Engineer: The target is a putative signal-transduction protein with cAMP-binding and CBS domains from Chloracidobacterium, possibly just one domain of it: MTSDFDFISGDATVRQALELMNQTRVHCLIVLPRDEYDAHGIITDRDIVYKVIATGGNLDKAHVHQVMTKPMFFVEPLHDIRAIARLLRAHKLTRAPVVEVGKIIGIVSITDIIRHFR

The starting binder is a nanobody: QVQLQESGGGLVQPGGSLRLSCAASGFTFSKSIMNWVRQAPGEGREWVSSILGSGKYTYYADSVKGRFTIARDNVKNTLYLLMDSLKSDDTAVYYCARGNPLTLRRPEFFESWGQGTQVTVSS

Modelled complex:
């Protein structure tokens, strides 16, 4: 599990998301809820490449909420590593937030699984 | 004109508690992300906690999780930080800051700052 994430508004442009990822050296951003009834989302460097760059999209006109996944899928800290792997596969994800008692505490990735699997 | 004024700092023994307040004016407080940031002597500014406009969503640095509680009163335009189980490493000047609408956790992006209040934890 890692602190390899930051936060961004859904109203930000995809260019602003890319710049924040580069400045802070993170590969994913947790997207803030719009209001008290909304959920967190997630946007990754892979999302930007596949959904905007590869399709010829304009990073200055595309917005995070158009590219993100919401609600974000997450795992709890007590999941066994095989269960986490199955959940990542089922959702076609390379990483997911770890949430404990409604609070985001980190990110788990396929790299983390490989590093810690016995 | 944006104004942020912190209060409630002081000297406290390890294990003690303090409650910081930040009076806000000159902007729509209830629609702004509000933050606490601290700076220990000779160090950079460290993000401590953030709260979204409604008060429902709160975020904490790992170093303070479970010990600090951020809250806001949108009627009184006041931000709070309740600090429990204080340690010597919590010694710093604590700043109230209005967040950039784009992101959290990065003090270099915050838009408005208070003057700070000193918290000293020593025995």
């Amino acid at each position: 599990m890692t602190s390899d994430f930051d936060f961004i508004s859904g109203d930000a442009t995809v260019r602003q998301a890319l710049e924040l990822m580069n400045q802070t050296r993170v590969h994913c951003l947790i997207v803030l809820p719009r209001d008290e009834y909304d959920a967190h989302g997630i946007i990754t460097d892979r999302d930007i490449v596949y959904k905007v760059i590869a399709t010829g999209g304009n990073l200055d006109k595309a917005h995070v909420h158009q590219v993100m996944t919401k609600p974000m899928f997450f795992v709890e800290p007590l999941h066994d590593i095989r269960a986490i792997a199955r959940l990542l596969r089922a959702h076609k994800l390379t990483r997911a937030p770890v949430v404990e008692v409604g609070k985001i505490i980190g990110i788990v990735s396929i790299t983390d699984i490989i590093r810690h699997f016995r | 004109q944006v104004q942020l004024q912190e209060s409630g700092g002081g000297l406290v023994q390890p294990g003690g508690s303090l409650r910081l307040s930040c009076a806000a004016s000159g902007f729509t407080f209830s629609k702004s992300i509000m933050n606490w940031v601290r700076q220990a002597p000779g160090e950079g500014r460290e993000w401590v906690s953030s709260i979204l406009g409604s008060g429902k969503y709160t975020y904490y640095a790992d170093s303070v999780k479970g010990r600090f509680t951020i809250a806001r009163d949108n009627v009184k335009n006041t931000l709070y930080l309740l600090m429990d189980s204080l340690k010597s490493d919590d010694t710093a000047v604590y700043y109230c800051a209005r967040g950039n609408p784009l992101t959290l956790r990065r003090p270099e992006f915050f838009e408005s700052w208070g003057q700070g209040t000193q918290v000293t934890v020593s025995s």

Where do they meet?

Analyst: The binder's CDR2 lies against target F7, L32, P33, E36 and H40. Its CDR3 follows the target stretch from F5 to S9 and reaches target helix residues Q16 and T24. Numbering is sequential along each chain, and residues are the binder's unless I call them the target's. All structures and binding effects here come from computation, not measurement.

Engineer: What do T28->D and L102->Y do?

Analyst: Computed binding is about the same, so the starting design remains the current lead. Position 28, in CDR1, makes no steady contact either way. In CDR3, Y102 keeps the backbone hydrogen bond to target S9 and the packing on target A12, trading target Q16 for D11. A bond between backbones can plausibly accommodate either side chain.

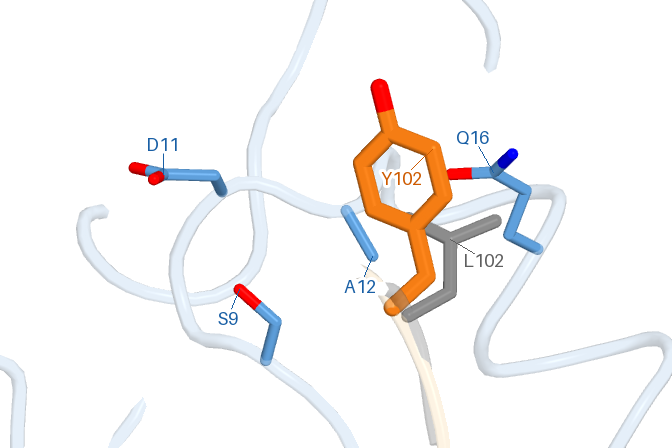
L102->Y is shown with target S9, D11, A12 and Q16, with the old side chain gray, the new one orange and the target blue. Dashes in these pictures mark polar contacts in a single prediction; the discussion ignores those that don't recur across predictions.

Engineer: And L102->Y with Y59->F?

Analyst: This mutant is predicted to bind far worse. Y59, in CDR2, rests against target F7, L32 and H40 and hydrogen-bonds to that histidine. The mutant has no reliable pose, but L102->Y was tolerated before, so suspicion falls on the hydroxyl missing at 59.

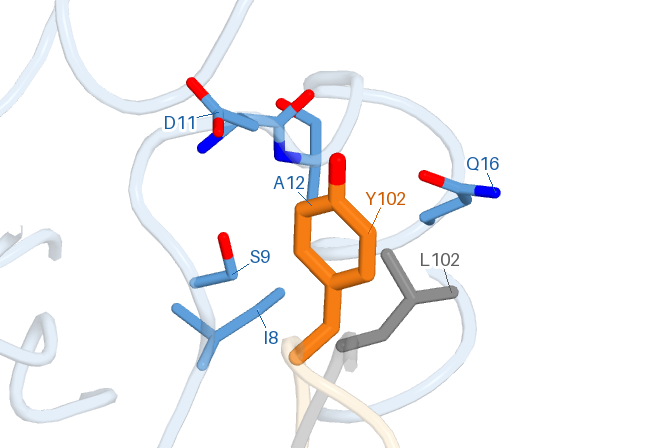
L102->Y is laid onto the earlier pose, beside target S9, D11, A12 and Q16.

Engineer: What about Y59->S alone?

Analyst: The modelled interaction gets much weaker, and the binder cannot be placed with confidence. Serine has a hydroxyl, but is probably too short to reach target H40 or replace the ring's packing.

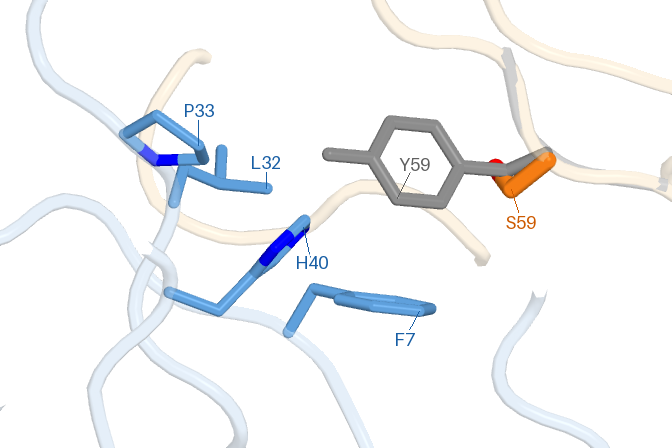
Y59->S is overlaid on the earlier pose, with target F7, L32, P33 and H40.

Engineer: How do L102->G and T103->S fare?

Analyst: Computed binding goes down. G102 only grazes target I8 and L20, while P101 takes over the contacts with target S9 and A12. S103 meets target L20 but lacks threonine's hydrogen bond to the target F7 backbone. The loop seems to shift, perhaps because glycine is flexible and offers no side chain to pack.

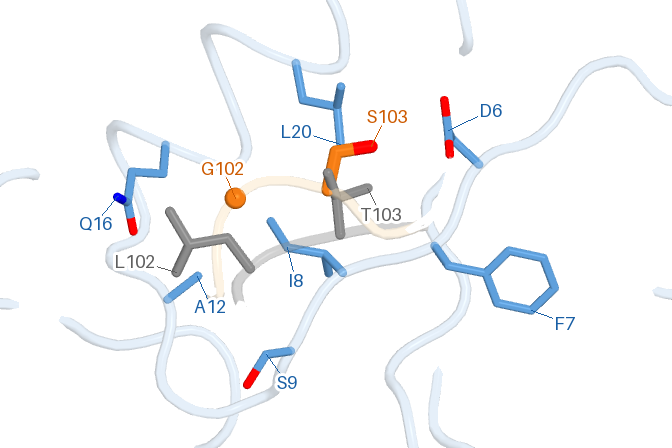
L102->G and T103->S appear among target F7, I8, S9, A12, Q16 and L20.

Engineer: What happens with Y59->F and L102->I?

Analyst: Predicted binding falls sharply, leaving no trustworthy pose to inspect. Isoleucine's branching could disturb the backbone pairing with target S9. Still, every mutant lacking Y59 has fared badly, which suggests that both its ring and its hydroxyl matter.

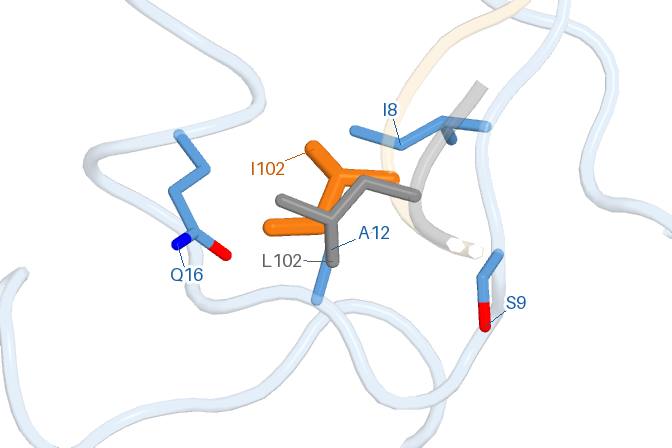
L102->I is shown near target I8, S9, A12 and Q16.

Engineer: And L104->H?

Analyst: It is predicted to bind far worse, with no dependable pose. L104, in CDR3, sits on target F7 and L32, the same hydrophobic pair that Y59 touches. A polar histidine is probably costly to bury there.

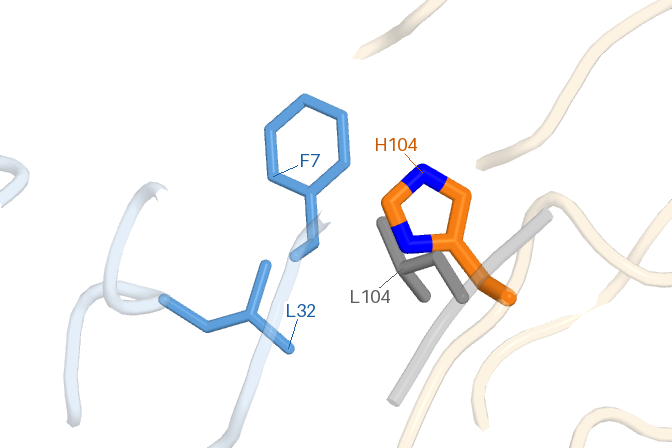
L104->H appears beside target F7 and L32.

Engineer: What does P101->R do?

Analyst: Computed binding goes up, and this mutant becomes the current lead. Proline only brushes target S9, whereas R101 hydrogen-bonds to it through its own backbone. Replacing proline frees a backbone NH and relaxes this part of CDR3, which may explain the gain.

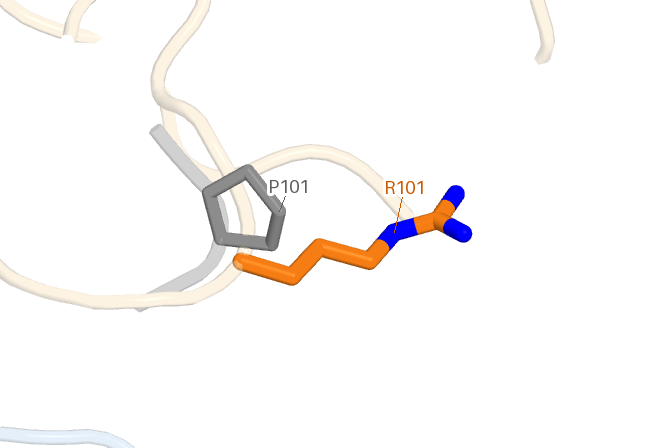
P101->R is shown with no target residue close enough to draw.

Engineer: What about T103->V with P107->I?

Analyst: The modelled interaction gets stronger, so both join the current lead. The contacts do not explain why. V103 gives up the hydrogen bond to target F7 and only lightly touches target F7 and L20, while position 107 has no steady contact before or after. R101 also loses its bond to target S9, and L102 its packing on target Q16. Neither mutation can take the credit alone.

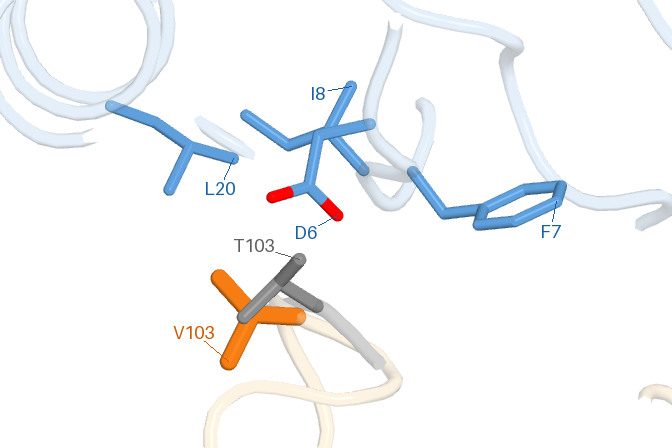
T103->V is drawn with target D6, F7, I8 and L20.

Engineer: Suppose L102->Y is paired with F109->Y?

Analyst: Predicted binding holds about level, and the current lead stays. Y102 adds packing on target D11 and Q16, and Y109, in CDR3, turns a faint touch on target Q23 into a hydrogen bond. These polar partners may be just as well satisfied by water, so extra contacts need not help.

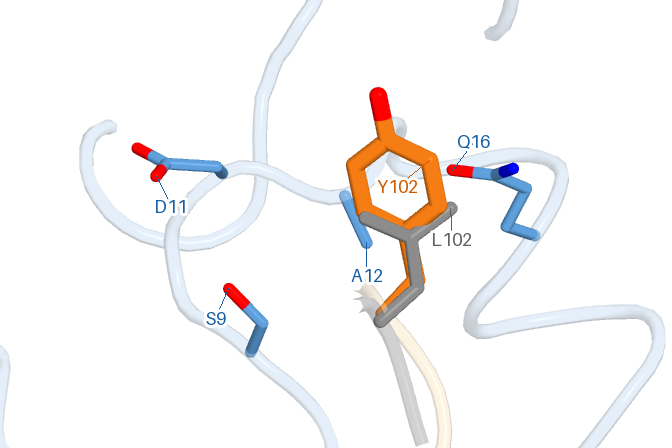
L102->Y sits beside target S9, D11, A12 and Q16.

Engineer: And Y57->F with F109->K?

Analyst: This mutant is predicted to bind better and becomes the current lead. In CDR2, F57 keeps the ring's packing against target P33, E36 and H40 but loses the hydrogen bond to the target D38 backbone, so that hydroxyl looks dispensable. K109 drops the faint contact with target Q23 and may simply suit solvent better than phenylalanine. Which mutation helps is unresolved.

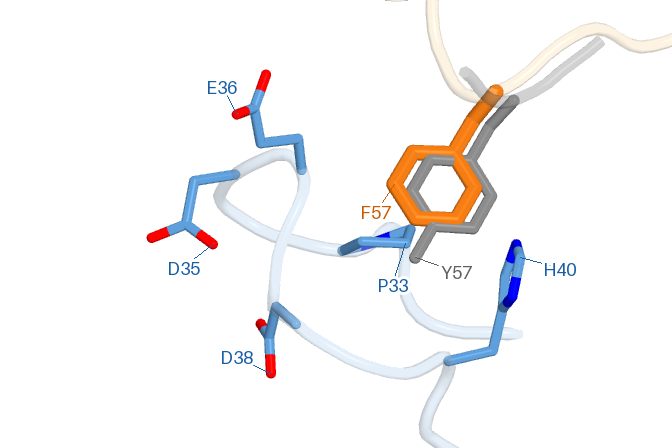
Y57->F is shown among target P33, D35, E36, D38 and H40.

Engineer: How does N100->K fare?

Analyst: The modelled interaction gets weaker. Neither residue at this CDR3 position touches the target steadily, yet the current lead's hydrogen bonds from framework D62 and from R105 to target T2 disappear. An indirect effect on loop shape is possible.

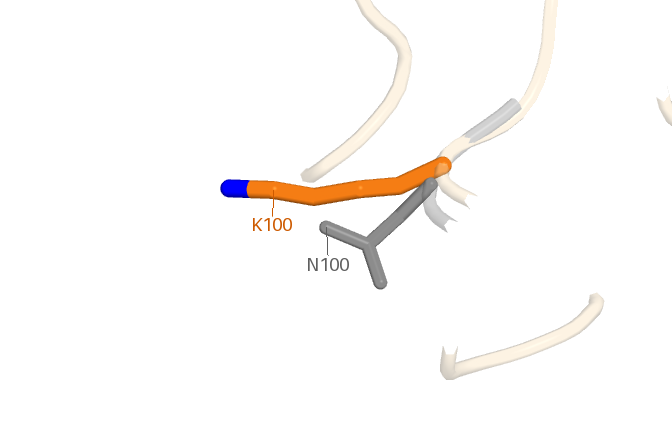
N100->K appears with no target residue near enough to include.

Engineer: What about K56->R and V103->S?

Analyst: Computed binding drops. R56, in CDR2, holds target E36 as lysine did, through packing and a hydrogen bond to its backbone. S103 loses the light touch on target L20, and the bonds to target T2 go too. Both mutants with S103 have fared worse, although neither isolates it.

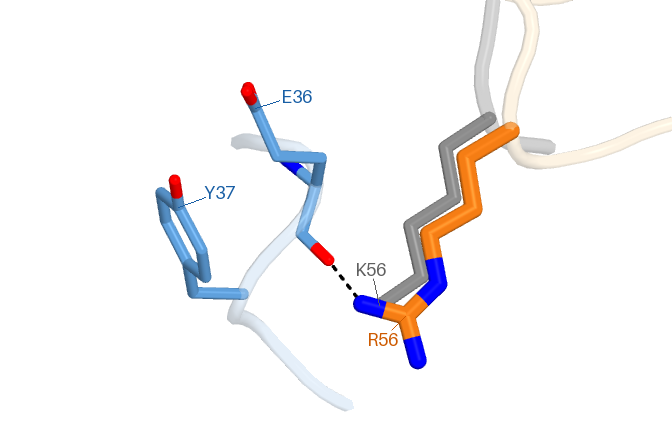
K56->R is drawn next to target E36 and Y37.

Engineer: And L52->K with T58->Q?

Analyst: That CDR2 pair is predicted to bind worse. K52 exchanges leucine's hydrophobic contact with target L32 for a hydrogen bond to the target P33 backbone. Q58 hardly reaches target K103, which threonine holds through both backbone and side chain. Either change could be responsible, and the bonds to target T2 are again absent.

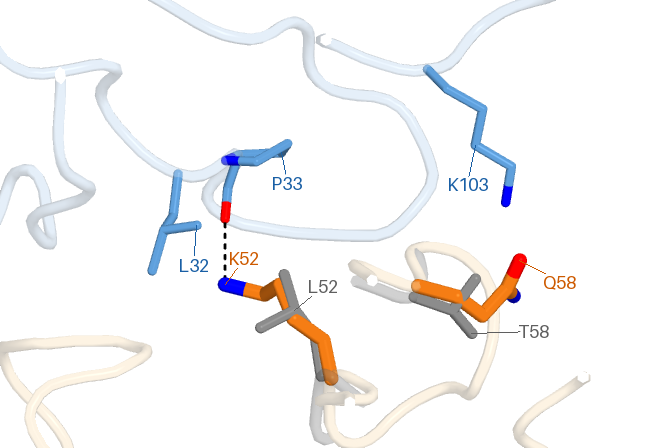
L52->K and T58->Q are shown with target L32, P33 and K103.

Engineer: What do T58->R and R106->A do?

Analyst: They weaken the modelled interaction. R58 loses the bonds to target K103, possibly through repulsion between like charges. In CDR3, alanine removes R106's salt bridge with target D6 and its packing on target L20 and T24. The bonds to target T2 also vanish, so the cost cannot be assigned to one loss.

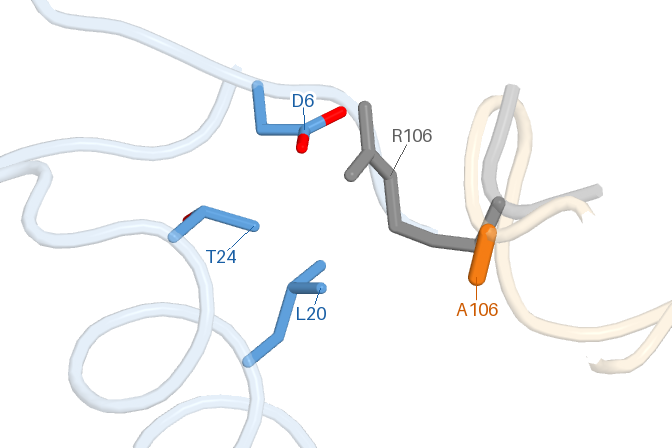
R106->A appears with target D6, L20 and T24.

Engineer: How about F57->T and R105->T?

Analyst: Computed binding goes down steeply. T57 only skims target P33 and H40, where the ring used to pack. R105 hydrogen-bonds to the backbone of target T2 and F5, forms a salt bridge with target D6 and lies against target F7, while threonine manages only a hydrogen bond to target D6. It is probably too small for either job, though the effects are not separated.

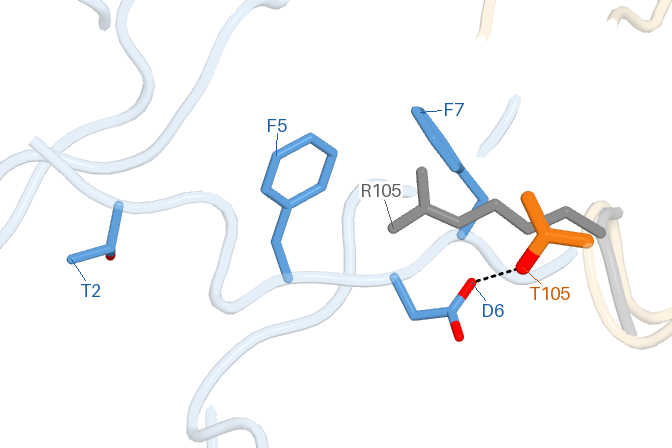
R105->T is shown beside target T2, F5, D6 and F7.

Engineer: And R101->S with K109->Y?

Analyst: The mutant is predicted to bind worse. In the current lead, R101 forms a salt bridge with target D11, whereas serine merely brushes target S9. Y109 gains a hydrogen bond to target Q23, but the bonds to target T2 are lost. Removing the charge pair is a plausible cause, though position 109 may contribute.

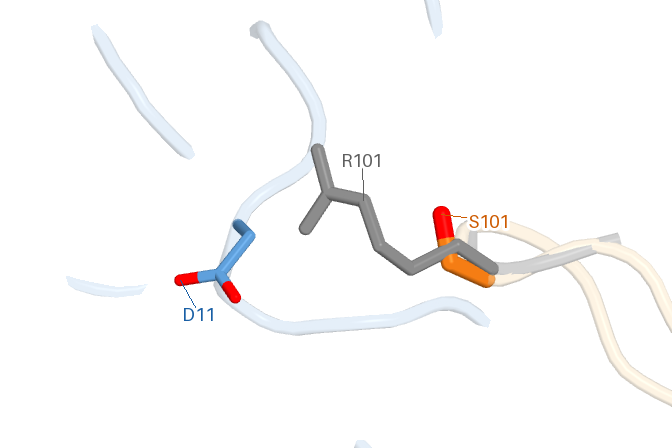
R101->S is drawn with target D11.

Engineer: What does S54->A do?

Analyst: The modelled interaction is essentially unchanged, and the current lead keeps serine. Both side chains rest against target E36, suggesting that this CDR2 contact needs no hydroxyl.

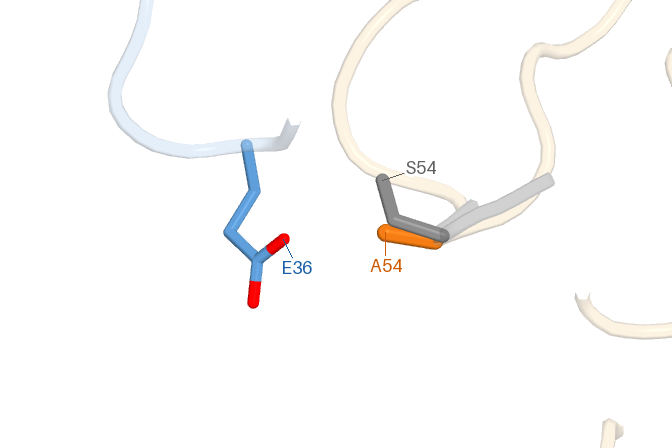
S54->A appears next to target E36.

Engineer: Which design is best overall?

Analyst: The one carrying Y57->F, P101->R, T103->V, P107->I and F109->K, which is predicted to bind far better than the start: QVQLQESGGGLVQPGGSLRLSCAASGFTFSKSIMNWVRQAPGEGREWVSSILGSGKFTYYADSVKGRFTIARDNVKNTLYLLMDSLKSDDTAVYYCARGNRLVLRRIEKFESWGQGTQVTVSS

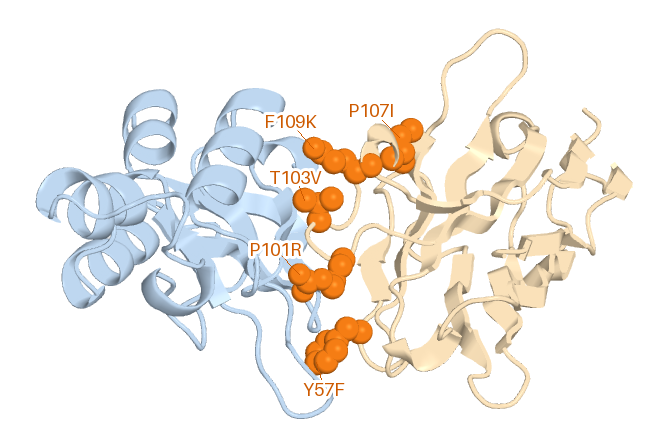
The final complex shows the target in pale blue and the binder in pale orange, with side chains that differ from the start as orange spheres.

Engineer: So what does this target want from a binder?

Analyst: The predictions favor covering target F7 and L32 with hydrophobic side chains: leucine at 104, probably leucine at 52, and tyrosine at 59, which also hydrogen-bonds to target H40. Position 57 appears to want an aromatic ring, with no need for a hydroxyl, and T58 suits target K103. In CDR3, they favor arginines at 105 and 106 facing target D6, arginine at 101 facing target D11, and leucine or tyrosine at 102, paired through its backbone with target S9.

They argue against replacing Y59 or putting histidine at 104 and, less certainly because those mutations came in pairs, against glycine at 102, serine at 103, long side chains at 58, or shortening the ring at 57 and the arginines. Positive charge seems most useful where it has an acidic partner: lysine at 100 finds none and lowers computed binding.